Designing a nanobody against a Yersinia tail fiber assembly protein

Target sequence: MKGFEPSIPDTNGRPVWVNVPPPTPEQLAEIKAINMAQVKVDKSKLISDASDKVEILKDWIEAGQDKAAELKLWKSYRIALDDIDVSTAPDIEWPVAPQ

Starting nanobody: QVQLQESGGGLVQAGGSLRLSCAASGSTSSIDDMGWYRQAPGKQREFVAISNGEGAIYAGSVKGRFTISRDNAKNTVYLQMNSLEPEDTAVYYCNVITDDARYWGQGTQVTVSA

The site combines a helical surface of the target, including K72, L73, S76, Y77, A80 and D83, with a loop stretch from E93 to V96. The nanobody meets it with both its CDR loops and its framework. Numbering is sequential along each chain, rather than by an antibody scheme. Every structure and outcome here is a prediction, with no measured affinity behind it. Each candidate makes substitutions in the incumbent, the best nanobody so far, and is compared with it.

We begin in CDR2 with N52D and Y58L. N52 grazes the target helix, and Y58 forms a backbone-to-backbone hydrogen bond with target V96. Computed binding goes down. D52 packs and hydrogen-bonds against target K72 and L73, and L58 keeps the backbone bond, but binder E54 leaves target A69. Burying a charge may be costly, though either substitution could be responsible.

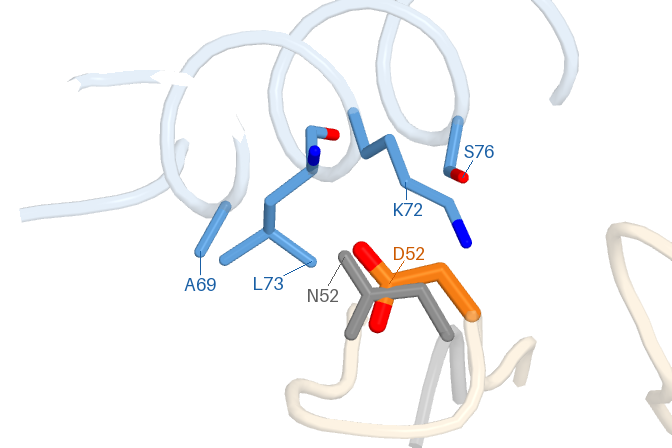
N52D beside target A69, K72, L73 and S76, with the old side chain gray, the new one orange and target residues blue. Only one of the repeated predictions is pictured each time, with dashes for its possible hydrogen bonds; the discussion ignores those that don't recur across predictions.

Next, I50Q and A59F replace CDR2 residues that lightly touch target S76 and the E93–V96 loop, respectively. The candidate ranks far lower, with no reliable placement on the target. Phenylalanine may crowd the loop, or glutamine may suit its position poorly.

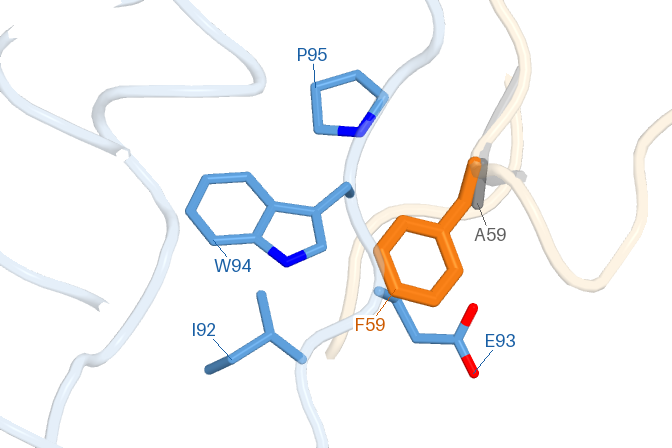
A59F, overlaid on the incumbent's pose, near target I92, E93, W94 and P95.

N52G alone removes the side chain that grazes target A69, K72, L73 and S76. It is predicted to bind better and becomes the incumbent. Binder D33 gains a salt bridge with target K72 and binder I57 packs on target S76, although binder R38 and E54 lose contacts. Glycine plausibly lets its neighbors settle against the helix.

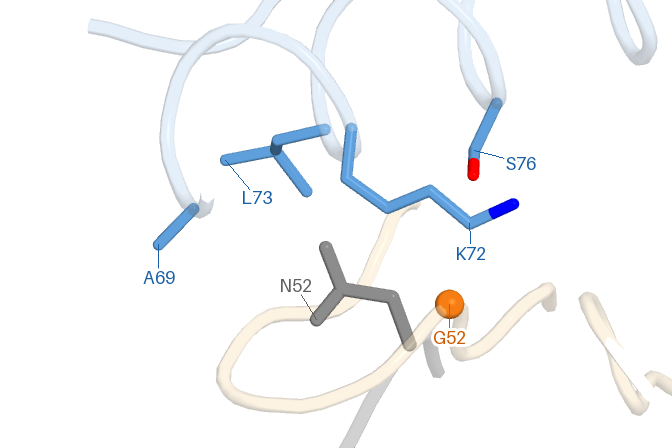
N52G with target A69, K72, L73 and S76.

D33E, I57L and Y58P come together. D33, in CDR1, bonds to target K72 and S76; I57 rests on target L73, S76, Y77 and P98; Y58 pairs with the target backbone. Computed binding drops sharply, and no dependable pose emerges. Proline lacks an amide hydrogen and could disrupt backbone pairing, but it is only one suspect.

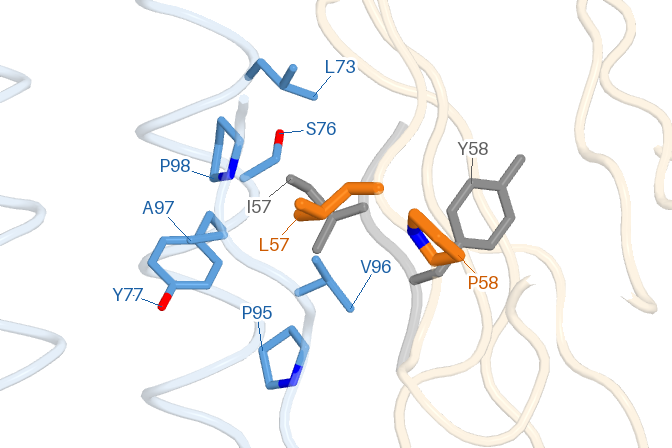
I57L and Y58P near target L73, Y77, V96 and P98.

G55I and Y58V alter a glycine that brushes target L73 and the tyrosine paired with target V96. The pair is expected to hurt badly, and the model cannot place the nanobody convincingly. Glycine permits turn geometries that isoleucine resists, so CDR2 may lose its shape.

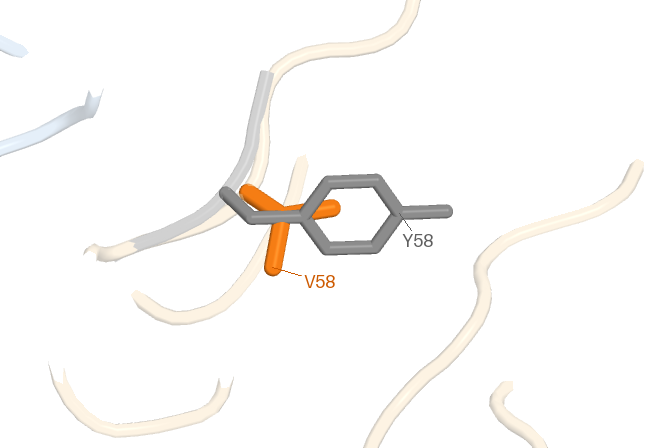
Y58V, overlaid on the incumbent's pose, with no target residue close enough to draw.

Now consider I50V and A59I. I50 currently packs on target A80, while A59 skims the target loop. Together they are predicted to stabilize the complex, and both are carried forward. V50 only brushes target S76, which binder I57 no longer packs against, but I59 lies against target E93 and W94. That added packing may help, as may the smaller residue at 50.

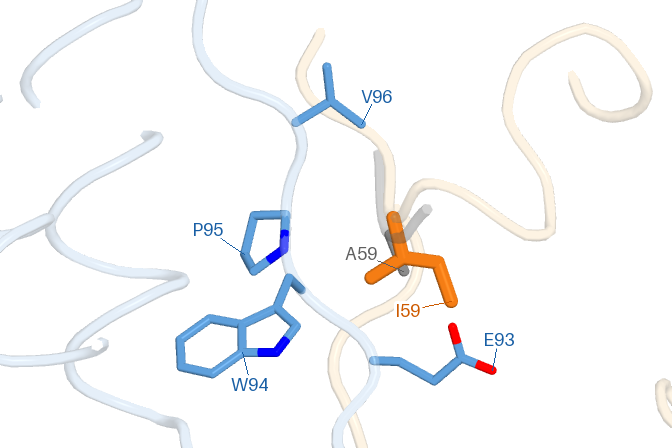
A59I with target E93, W94, P95 and V96.

E54P, G55R and Y58F change the CDR2 residues at target A69, L73 and V96, respectively. This candidate is predicted to bind much worse. P54 loses steady contact, F58 retains the backbone bond, and R55 gains a salt bridge with target E70, packing on L73 and a hydrogen bond to the Q99 backbone. The contacts do not explain so large a decline; loop strain is one possibility.

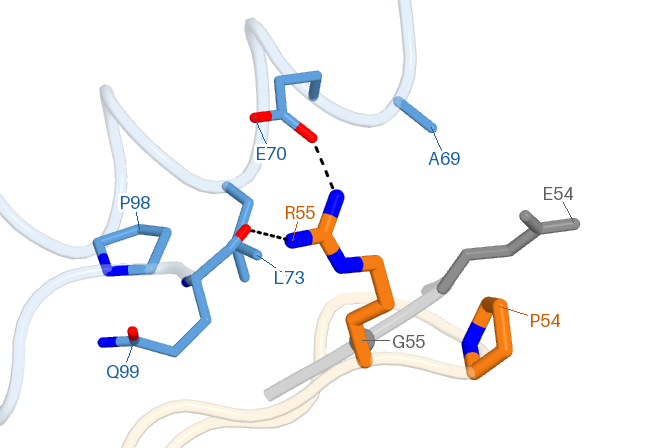
G55R and E54P near target A69, E70, L73 and Q99.

I57N replaces the isoleucine lying on target L73, Y77 and P98. Computed binding falls steeply, leaving no trustworthy pose. Here the substitution stands alone, and the likely lesson is that this hydrophobic patch needs a nonpolar partner: an amide would shed water with little to bond to.

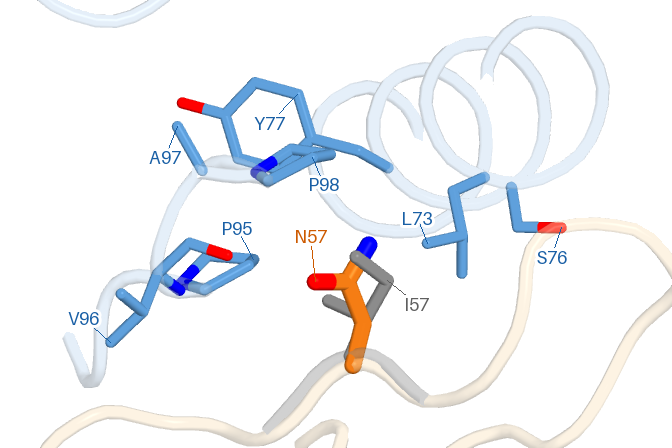
I57N, overlaid on the incumbent's pose, near target L73, Y77 and P98.

D32Q, Y58R and R102V involve all three CDRs. D32 forms a salt bridge with target K72, R102 forms one with target D83, and Y58 pairs with target V96. The set is predicted to destabilize the complex severely, and its placement is uncertain. Removing both charge pairs is a plausible cause, inseparable from the change at 58.

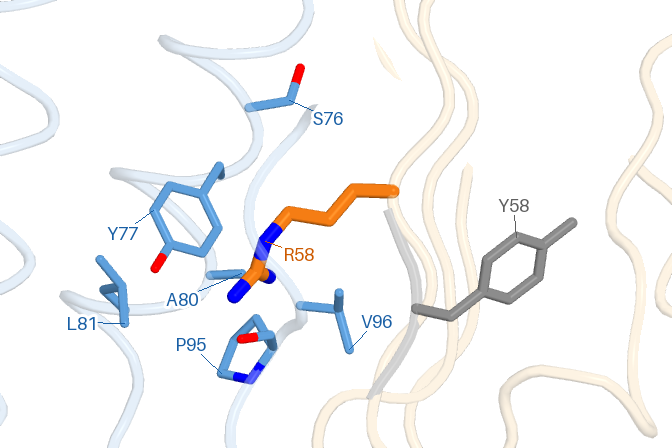
Y58R, overlaid on the incumbent's pose, near target Y77, A80, P95 and V96.

V50S, G52A and I57V follow. V50 and G52 lightly touch target S76 and K72, respectively, and I57 covers the hydrophobic patch. The candidate ranks higher and takes over as incumbent. S50 hydrogen-bonds to target S76, A52 skims the helix, and V57 keeps target L73 and Y77 while giving up P98. Binder D32 and D33 lose their salt bridges with target K72, so those appear dispensable. The new hydroxyl pairing may contribute, but it is never tested alone.

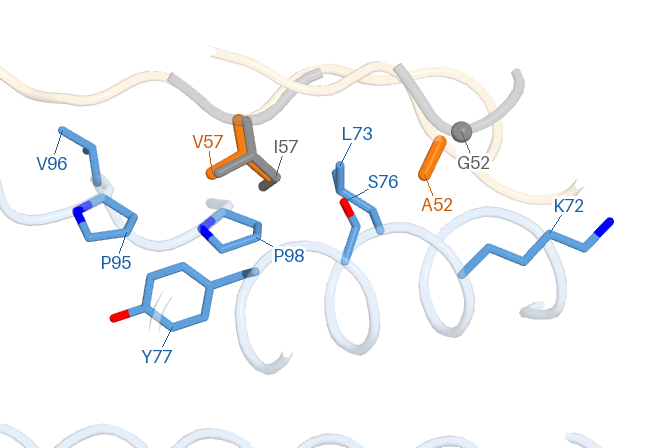
I57V and G52A with target K72, L73, S76 and Y77.

D33G, I59P and R102Q replace the binder's partners for target S76, the E93–W94 pair and D83, respectively. They are expected to hurt greatly, and no credible binding arrangement appears. A hydrogen bond and a salt bridge are put at risk, and proline may distort the segment that pairs with the target loop.

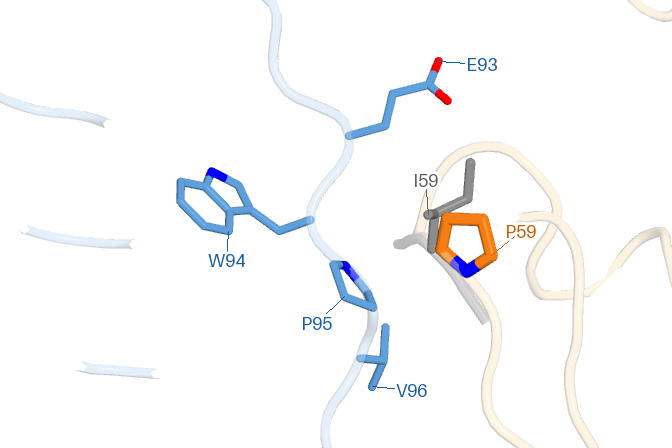
I59P near target E93, W94, P95 and V96.

E54D, V57I and I59A alter packing on target A69, the L73–Y77 patch and the E93–W94 pair, respectively. Computed binding is essentially unchanged, so the incumbent stays. D54 still reaches target A69, I57 regains target P98, and A59 only skims the loop. The effects may be small or may cancel.

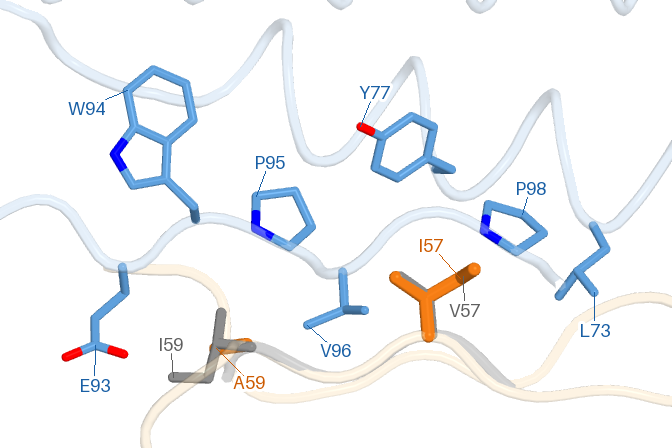
V57I and I59A with target L73, Y77, E93, W94 and P98.

A52P joins V57I in another candidate, replacing light contact with the target helix and packing on target L73 and Y77. It ranks about level and is not adopted. P52 packs on target K72, L73 and S76, and I57 reaches target P98, while binder E54 leaves target A69. A compact ring seems to fit at 52, though the extra contact brings no net gain.

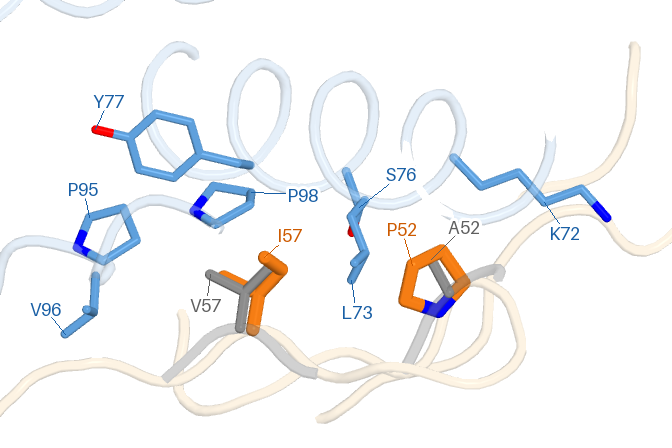
V57I and A52P with target K72, L73, S76, Y77 and P98.

A56S changes a CDR2 residue that brushes target L73, and I59A shortens the side chain on target E93 and W94. Predicted binding holds steady, and the incumbent remains. S56 and A59 touch the target only lightly, while binder A52 now packs on target K72. Isoleucine at 59 thus looks optional in this background.

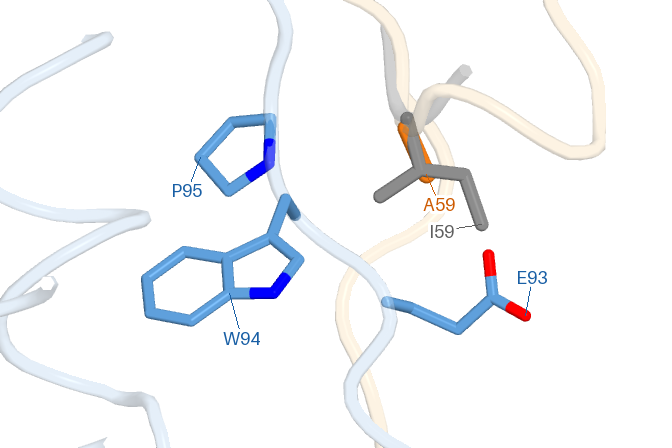
I59A beside target E93, W94 and P95.

D33S and I59H replace the aspartate bonded to target S76 and the isoleucine against the target loop. Computed binding goes down markedly. S33 loses the hydrogen bond. H59 packs on target E93 and bonds to its backbone, but no longer packs on W94, and framework residues Q44 and E46 leave target T88 and E93. The ring may push the framework away, or the loss at 33 may dominate.

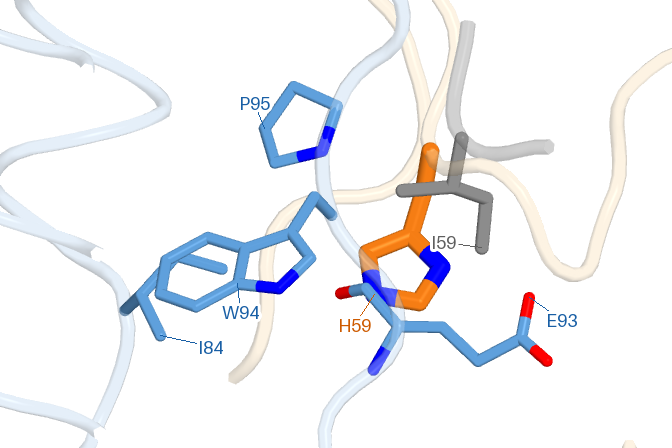
I59H near target I84, E93, W94 and P95.

A52N, G55N and I97F enlarge two CDR2 residues that skim the target helix and a CDR3 residue packed on target I79. The candidate ranks far below the incumbent, without a well-defined pose. Crowding is plausible, but we cannot say where it arises.

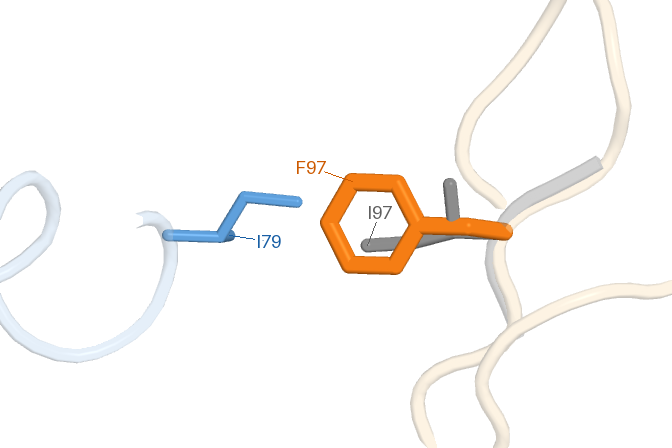
I97F, overlaid on the incumbent's pose, beside target I79.

The best design overall carries I50S, N52A, I57V and A59I relative to the start. It is predicted to bind far better than the starting nanobody, with a confidently modelled interface.

Final nanobody: QVQLQESGGGLVQAGGSLRLSCAASGSTSSIDDMGWYRQAPGKQREFVASSAGEGAVYIGSVKGRFTISRDNAKNTVYLQMNSLEPEDTAVYYCNVITDDARYWGQGTQVTVSA

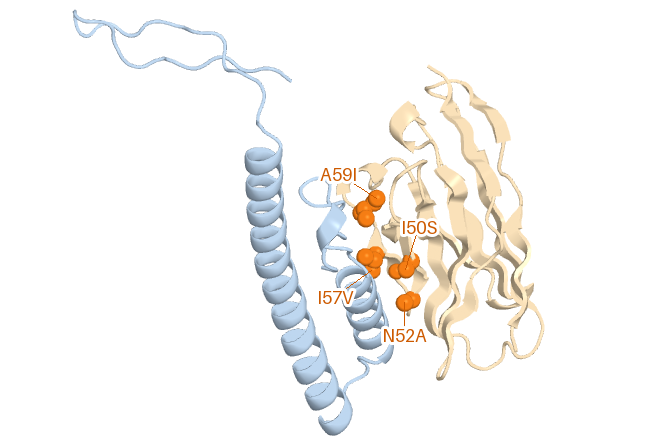
The final complex, with the target pale blue, the binder pale orange and side chains that differ from the start as orange spheres.

What does this target want? The predictions favor valine or isoleucine at binder position 57, covering target L73 and Y77, and a compact residue at 52: glycine, alanine or proline. These positions have the clearest evidence, since each has a single-substitution test. Target S76 takes hydrogen bonds from binder D33 and S50, and target D83 from binder Y37, alongside a salt bridge with binder R102. Nonpolar F47 and I97 of the binder cover target A80, P95 and I79.

Along the target loop, the predictions favor preserving the backbone bonds from binder Y58 and G60 to target V96 and W94, with alanine or isoleucine at 59 and binder S61 bonded to target E93. They argue against asparagine at 57 and, less firmly, against rings at 59 or replacing binder D33, G55, Y58 or R102. Those changes appear only in lower-ranking combinations, so their individual costs remain unknown.